The nanobody covered a largely helical face of an ABM domain-containing protein and reached in toward the neighboring β-strands. Its CDR2 loop and part of its framework lay along a helix with charged and polar side chains, while CDR3 extended among aromatic and aliphatic residues. All structures and binding effects described here came from computation rather than measurement.

Target: MSGHPARLDVRPPYYLVAFSSSRRPDLDGAAYARTAALMEQLVQRSPGYLGAESAAQGDKGITLSYWRDEASIREWKRNAEHLVAQQLGKEAWYAAYRTRVALVQREYGWEEEAAEAERDRRRE

Starting nanobody: QVQLQESGGGLVQAGGSLRLSCAASGRSISNYAMGWFRQAPGKEREFVATVSSSDGSTVYADFVKGRFTLSRDNAKNMVYLQMNSLKPEDTAVYYCGALKLSLGGGNPGVTLYWGQGTQVTVSS

The two are predicted to dock like this:
């Protein structure tokens, strides 16, 4: 089940970017989905990207992404800026959002299915 | 809030040049990707060029083909578009845009400000 919290290959410290948003009711859902897919492809190839997890309900969304260092975040931001600019016609998708960048100093976790989570961590 | 004011538009013969300027106020543009967009009558606004918030890297739309050069001066809070070898097809209202991108996995957070636009008319 893909509902489990993310497990990273790297121990703290690392960086967390927390993005919370409220989407506009009149957003172009197809354009939003297309841009999100391109962004996901871009981020998967970004040096220093450690993973992400997200949850959404209605027009609200939260995405947590994990990064080795701040330089990795800046490099991805630069590339994403160009991609997003090319995708924007004339509208924004959010009524509001807030981004927080934090240094993660400690983490703790537990899973019922630790054997499957460890198999997933060793894949590739 | 960022406020943007374009200038430098006008009437020019095909093959001529114009330099567009975008003066920003309210906030420093140093944390924004800056771009130029255009809209011809009866058409949707389309991407022309962007410059990154961090390192000055630029991306141009394919139709530019080396004819336009985008630059930014963070100390003066200015963005410029040097337009050379102008064609009648370049006739449009040109808009300066300021883009602040917040990080997210596959969900881009975007704050976007537009200027009022400046008319560029290229006669044959």
């Amino acid at each position: 089940m893909s509902g489990h919290p993310a497990r990273l290959d790297v121990r703290p410290p690392y960086y967390l970017v927390a993005f919370s948003s409220s989407r506009r009711p009149d957003l172009d859902g197809a354009a939003y989905a297309r841009t999100a897919a391109l962004m996901e492809q871009l981020v998967q190839r970004s040096p220093g990207y450690l993973g992400a997890e997200s949850a959404a309900q209605g027009d609200k969304g939260i995405t947590l992404s994990y990064w080795r260092d701040e330089a990795s975040i800046r490099e991805w931001k630069r590339n994403a800026e160009h991609l997003v600019a090319q995708q924007l016609g004339k509208e924004a998708w959010y009524a509001a959002y807030r981004t927080r960048v934090a240094l993660v100093q400690r983490e703790y976790g537990w899973e019922e299915e630790a054997a499957e989570a460890e198999r997933d961590r060793r894949r590739e | 809030q960022v406020q943007l004011q374009e200038s430098g538009g006008g009437l020019v013969q095909a093959g001529g040049s114009l330099r567009l300027s975008c003066a920003a106020s309210g906030r420093s543009i140093s944390n924004y990707a800056m771009g130029w967009f255009r809209q011809a009558p009866g058409k949707e606004r389309e991407f022309v060029a962007t410059v990154s918030s961090s390192d000055g890297s630029t991306v141009y739309a394919d139709f530019v083909k080396g004819r336009f050069t985008l630059s930014r001066d963070n100390a003066k809070n200015m963005v410029y578009l040097q337009m050379n070898s102008l064609k009648p097809e370049d006739t449009a209202v040109y808009y300066c845009g300021a883009l602040k991108l917040s990080l997210g996995g596959g969900n881009p957070g975007v704050t976007l400000y537009w200027g009022q636009g400046t008319q560029v008319t290229v006669s044959s």

Numbering runs sequentially along each chain, not by an antibody scheme. Every substitution was in the nanobody, and residues given by three-letter name are the target's unless assigned to the nanobody. Each candidate was built on and compared with the working design, the best one up to that point.

The first candidate changed serine 54 to valine in CDR2, where the serine only grazed Arg78. This was predicted to boost binding, and the candidate became the working design. The valine rested against Arg74, Lys77 and Arg78. These residues have long hydrocarbon stems beneath their charged tips, which probably gave a small nonpolar side chain a surface to pack against.

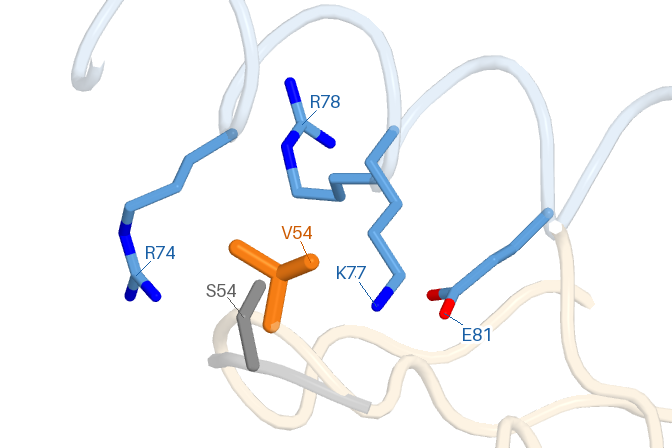
Serine 54 to valine, with the old side chain in gray, the new one in orange, and target residues Arg74, Lys77, Arg78 and Glu81 in blue. Each close-up shows one of several predicted models, with close polar atoms joined by dashes; the text counts only contacts that most of the models share.

In CDR3, serine 102 to glycine was paired with asparagine 107 to lysine. The serine had packed against Tyr97, while the asparagine touched Phe19 and hydrogen-bonded to Tyr32. The pair gave a predicted gain and was kept. The glycine backbone formed a hydrogen bond to Thr99, and the lysine lay against Phe19 and Thr63, giving up the Tyr32 bond. The loop may have settled closer to the strands, though neither substitution was tested alone.

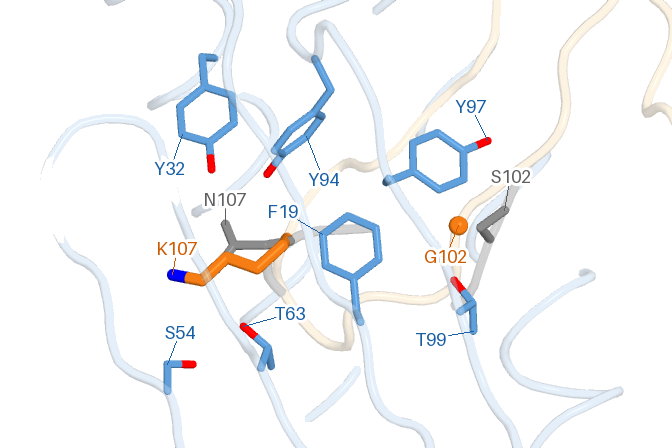
Serine 102 to glycine and asparagine 107 to lysine, with target residues including Phe19, Tyr32, Thr63, Tyr97 and Thr99.

Threonine 58 to valine altered a CDR2 residue that just brushed His82. Predicted binding was essentially unchanged, and the working design stood. The similarly shaped valine was equally peripheral, suggesting that the threonine hydroxyl did little for the interface.

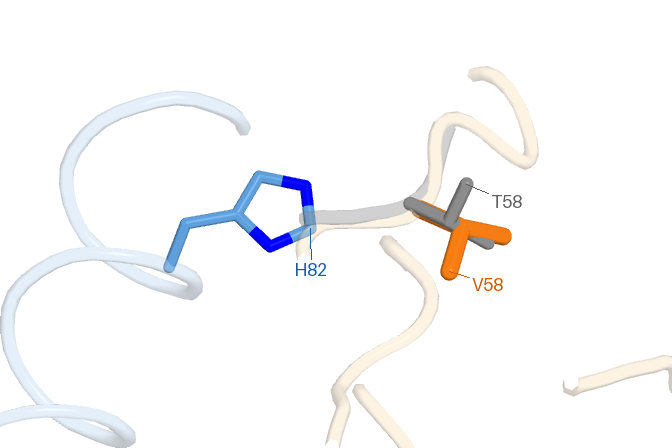
Threonine 58 to valine, beside the target's His82.

Another candidate combined leucine 99 to proline with glycine 104 to aspartate. The leucine had packed against Ala85 and Leu88, and the glycine made only glancing contact with Phe19 and Thr63. This candidate was predicted to bind far more weakly and was dropped. The proline retained only Leu88, the aspartate pressed against Phe19 and Thr63, and the nanobody's Gly102 lost its bond to Thr99. Either a constrained backbone or a carboxylate against an aromatic ring could have been responsible.

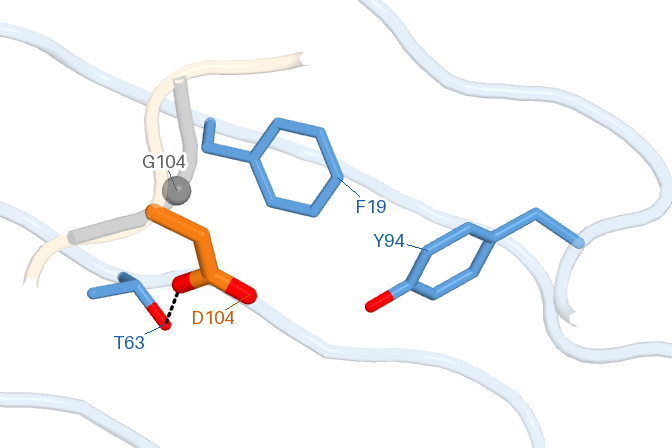
Glycine 104 to aspartate, with the target's Phe19, Thr63 and Tyr94.

Leucine 101 to asparagine replaced a CDR3 side chain seated on Ala80, Glu81 and Val84. The result was a predicted loss, so the leucine stayed. The asparagine left that patch to lie against Lys77 and hydrogen-bond to its backbone. The new polar contact apparently did not make up for the lost nonpolar packing.

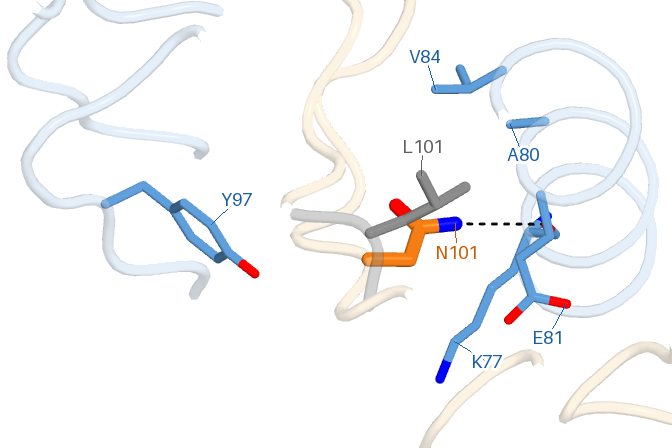
Leucine 101 to asparagine, with target residues including Lys77, Ala80, Glu81 and Val84.

Serine 57 to aspartate involved a CDR2 residue that hydrogen-bonded to His82 through both backbone and side chain. Binding was predicted to stay about level, and the substitution was not adopted. The aspartate preserved the bonding to His82 and added a salt bridge to Arg78. That bridge may have added little because the nanobody's Asp55 already paired with the same arginine.

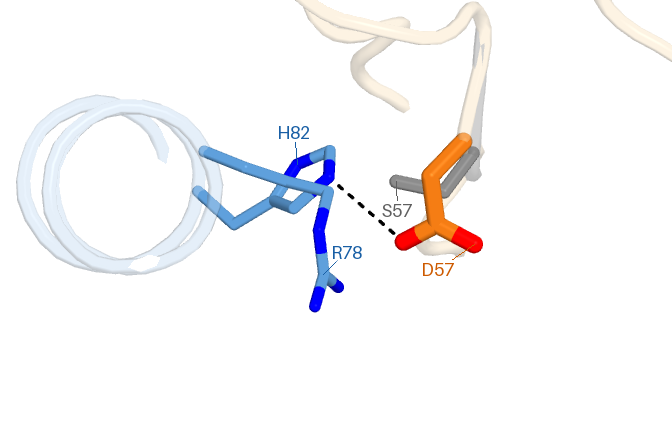
Serine 57 to aspartate, with the target's Arg78 and His82.

At the same position, serine 57 to phenylalanine put an aromatic ring in place of the hydroxyl that bonded to His82. It was predicted to diminish binding and was set aside. The ring packed against Arg78, but the hydrogen bonding to His82 disappeared. Together with the aspartate result, this suggested that keeping His82 engaged mattered more than reaching Arg78.

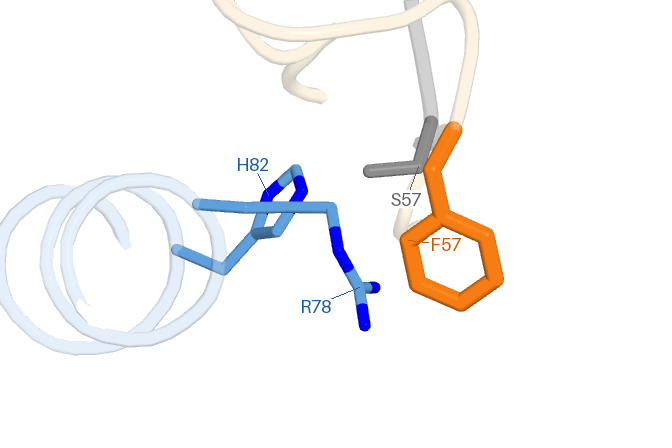
Serine 57 to phenylalanine, with the target's Arg78 and His82.

Alanine 33 to serine in CDR1 came together with leucine 103 to phenylalanine in CDR3. The alanine had touched Glu81, and the leucine Lys77. Weaker binding was predicted, and neither was retained. The serine still touched Glu81 and the phenylalanine reached Ile73, Trp76 and Lys77, but the nanobody's Gly102 lost its bond to Thr99 and its Leu101 slipped off Val84. The larger ring may have displaced the loop, although the serine could also have contributed.

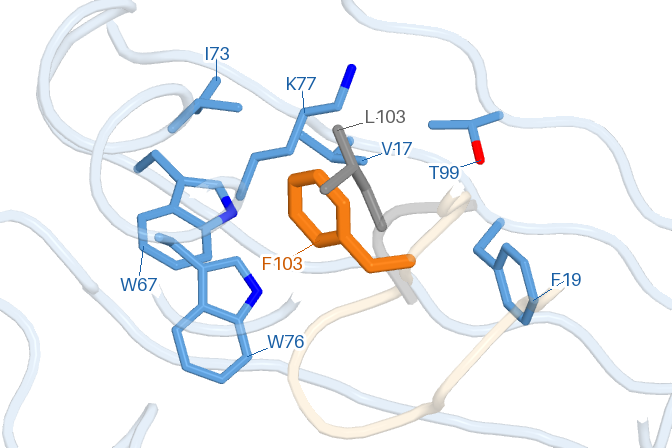
Leucine 103 to phenylalanine, with target residues including Ile73, Trp76, Lys77 and Thr99.

Serine 53 to proline was tried with leucine 101 to valine. The serine had hydrogen-bonded to Glu81 through its backbone and hydroxyl, and the leucine sat on Ala80, Glu81 and Val84. The combination brought a predicted loss and went no further. The valine kept the leucine's partners, whereas the proline, lacking both a backbone NH and a hydroxyl, merely rested against Glu81. The missing hydrogen bonds were a plausible cause, but a looser fit of the shorter valine could not be excluded.

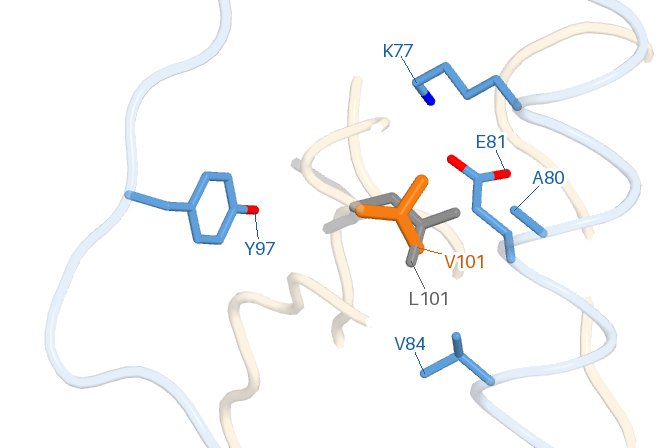
Leucine 101 to valine, with target residues including Ala80, Glu81 and Val84.

Next came glycine 106 to alanine with proline 108 to isoleucine. The glycine had skimmed Ala36, Met39, Glu40 and Val43, while the proline packed against Tyr32, Thr35, Ala36, Met39 and Trp93. This candidate was predicted to bind more tightly and became the working design. The alanine settled against Met39 and Glu40, and the isoleucine against Met39 and Trp76. The nanobody's Leu103 also gained contact with Trp76 and took over the backbone bond to Thr99 from position 102. The pair seemed to improve nonpolar packing between the helices, even though the isoleucine had fewer partners than the proline.

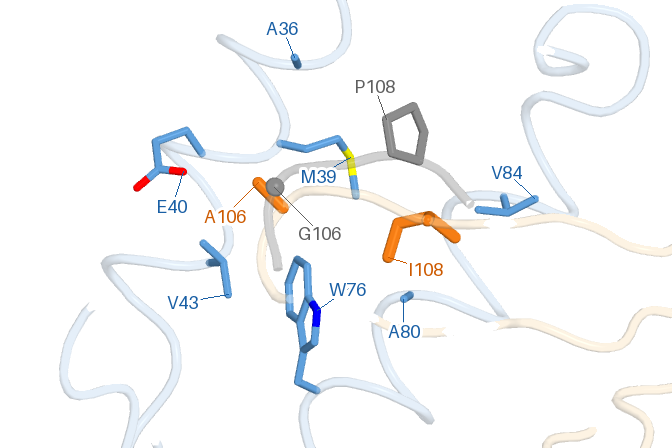
Glycine 106 to alanine and proline 108 to isoleucine, with target residues including Ala36, Met39, Glu40 and Trp76.

Leucine 99 to isoleucine reshaped a side chain that by then touched Glu81, Val84 and Ala85. There was no appreciable predicted change, and the leucine remained. The isoleucine contacted only Ala85, so close packing against the other residues was probably dispensable at this position.

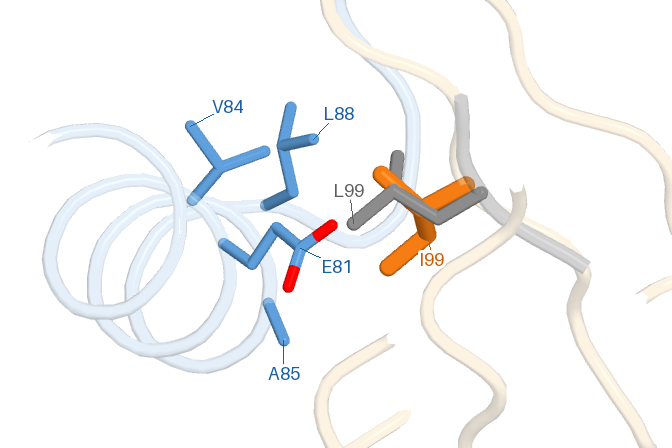
Leucine 99 to isoleucine, with the target's Glu81, Val84, Ala85 and Leu88.

Alanine 106 to isoleucine was combined with lysine 107 to arginine. The alanine had lain against Met39 and Glu40, and the lysine against Phe19 and Thr63. These substitutions were predicted to diminish binding and were discarded. The arginine kept the lysine's contacts and added a hydrogen bond to Tyr32, but the new isoleucine touched only Glu40, and the nanobody's Ile108 lost Trp76. The added bulk of either residue may have eased this stretch out of its seat.

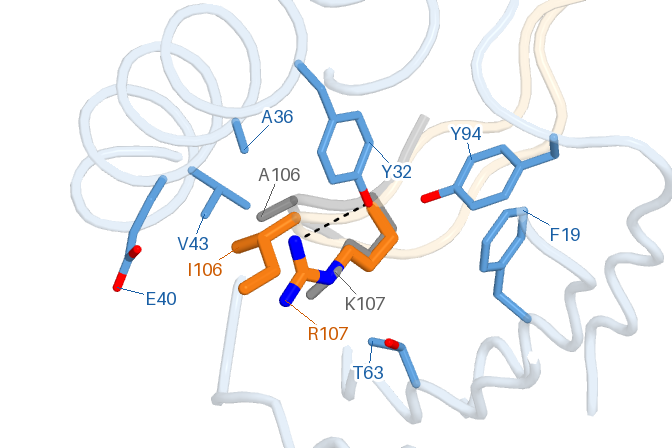
Alanine 106 to isoleucine and lysine 107 to arginine, with target residues including Phe19, Tyr32, Glu40 and Thr63.

In CDR2, serine 53 to valine accompanied aspartate 55 to glycine. The serine had hydrogen-bonded to Glu81, and the aspartate formed a salt bridge with Arg78. The candidate was predicted to bind more weakly, leaving the working design in place. The valine kept the backbone bond to Glu81 but had no hydroxyl to offer, and the glycine made no lasting contact. The nanobody's Ser52 also lost its bond to Glu81, and its Val54 lost Arg74 and Lys77, suggesting that the original polar contacts had helped hold the whole loop down.

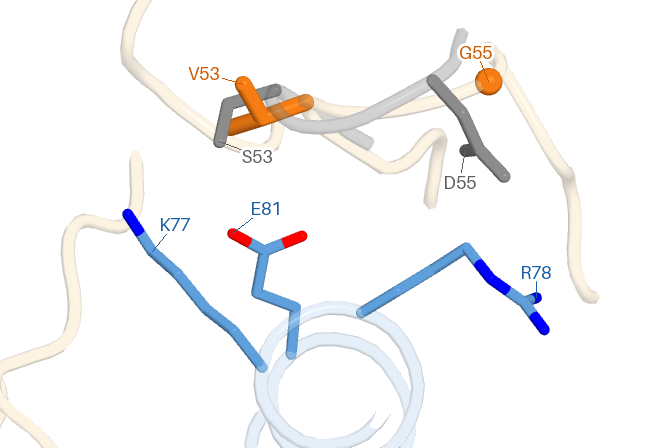
Serine 53 to valine and aspartate 55 to glycine, with the target's Lys77, Arg78 and Glu81.

Leucine 103 to isoleucine changed the branching of a residue that packed against Trp76 and Lys77 and bonded through its backbone to Thr99. A predicted gain followed, and the substitution was carried forward. The contacts were the same and so did not explain the difference. A β-branched side chain may have fitted more snugly or favored an extended backbone beside the target's strand.

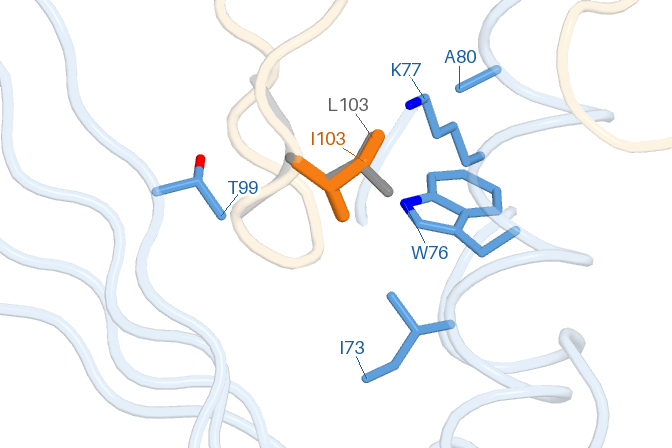
Leucine 103 to isoleucine, with target residues including Trp76, Lys77 and Thr99.

Valine 54 to tryptophan was paired with leucine 101 to asparagine. The valine had rested on Arg74, Lys77 and Arg78, and the leucine on Ala80, Glu81 and Val84. The predicted loss was large, and both were rejected. The tryptophan found no new partners, the asparagine hydrogen-bonded to Glu81 but left Ala80 and Val84, and the nanobody's Ile103 lost Trp76. Asparagine had already been unfavorable alone in an earlier working design, so the tryptophan's share was uncertain.

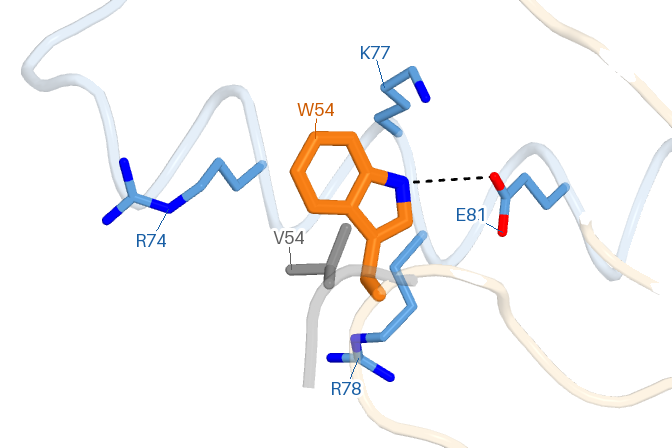
Valine 54 to tryptophan, with the target's Arg74, Lys77, Arg78 and Glu81.

Leucine 101 to tryptophan, made alone, enlarged the side chain on that same patch of Ala80, Glu81 and Val84. It was predicted to diminish binding sharply and was not kept. The indole touched only Lys77, and the nanobody's Leu99 lost Val84. The ring was probably too large for the site, which appeared to need a particular size and shape as well as nonpolar character.

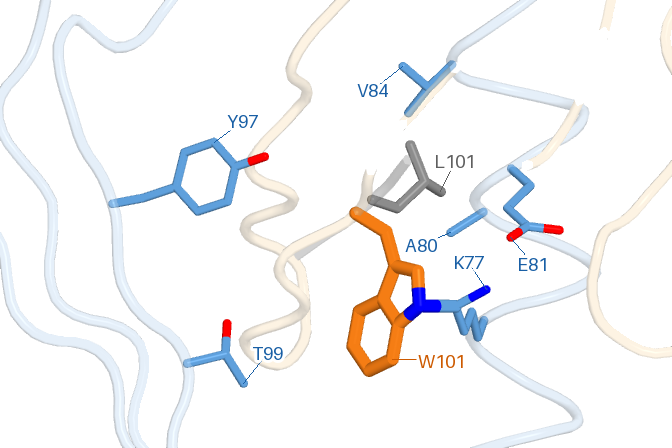
Leucine 101 to tryptophan, with target residues including Lys77, Ala80, Glu81 and Val84.

Glycine 105 to lysine was tried alongside glycine 109 to alanine. Glycine 105 had made backbone hydrogen bonds to Ser65 and Trp76, while glycine 109 lightly brushed Phe19, Tyr94 and Tyr97. Much weaker binding was predicted, and the working design was retained. The lysine formed a salt bridge with Glu40 and touched Ala52, but the backbone bonds were gone. The alanine packed against Phe19, Tyr94 and Tyr97, and the nanobody's Lys107 lost Thr63. One or both positions likely lacked room for a side chain.

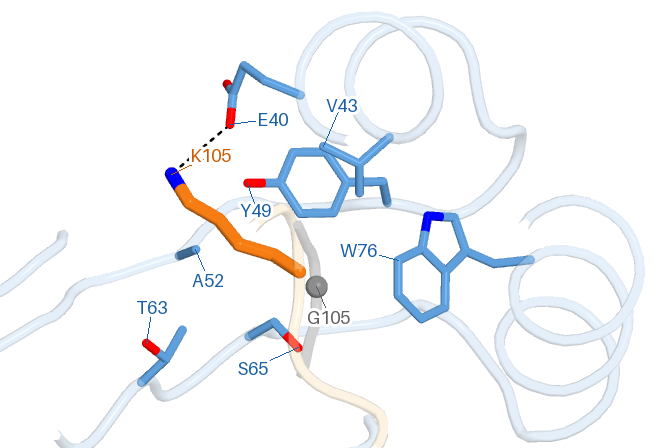
Glycine 105 to lysine, with target residues including Glu40, Ala52, Ser65 and Trp76.

The best design overall carried serine 54 to valine, serine 102 to glycine, leucine 103 to isoleucine, glycine 106 to alanine, asparagine 107 to lysine and proline 108 to isoleucine. It was predicted to bind far more tightly than the starting nanobody, with a confidently modelled interface.

Final nanobody: QVQLQESGGGLVQAGGSLRLSCAASGRSISNYAMGWFRQAPGKEREFVATVSSVDGSTVYADFVKGRFTLSRDNAKNMVYLQMNSLKPEDTAVYYCGALKLGIGGAKIGVTLYWGQGTQVTVSS

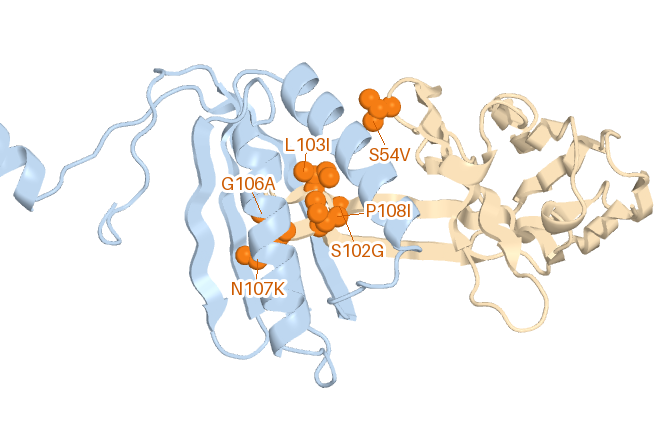
The whole final complex, with the target in pale blue, the nanobody in pale orange and the side chains that differ from the start as orange spheres.

Against this target, the predictions favored a polar CDR2 holding the helix at Arg78, Glu81 and His82. That meant the nanobody's Ser52 and Ser53 facing Glu81, its Asp55 facing Arg78, and serine or aspartate at 57 facing His82, with a valine at 54 on the nearby basic side chains. The nanobody's Phe37 and Phe47 covered Ala85 and its neighbors, though neither was varied.

In CDR3, the predictions favored moderately sized aliphatic residues: leucine at 101 on Ala80 and Val84, leucine or isoleucine at 99 by Ala85, and isoleucine at 103 on Trp76 and Lys77. Alanine 106 with isoleucine 108 suited the surface around Met39, and glycine 102 with lysine 107 suited the strands, each supported only as a pair. They argued against a polar or bulky residue at 101 and against removing CDR2's hydrogen-bonding groups. Less certainly, since the evidence came from paired substitutions, they discouraged proline at 53 or 99, extra bulk at 54, 103, 106 or 107, and side chains in place of glycines 104, 105 and 109. New salt bridges or hydrogen bonds brought no predicted benefit when they came at the cost of an existing close fit.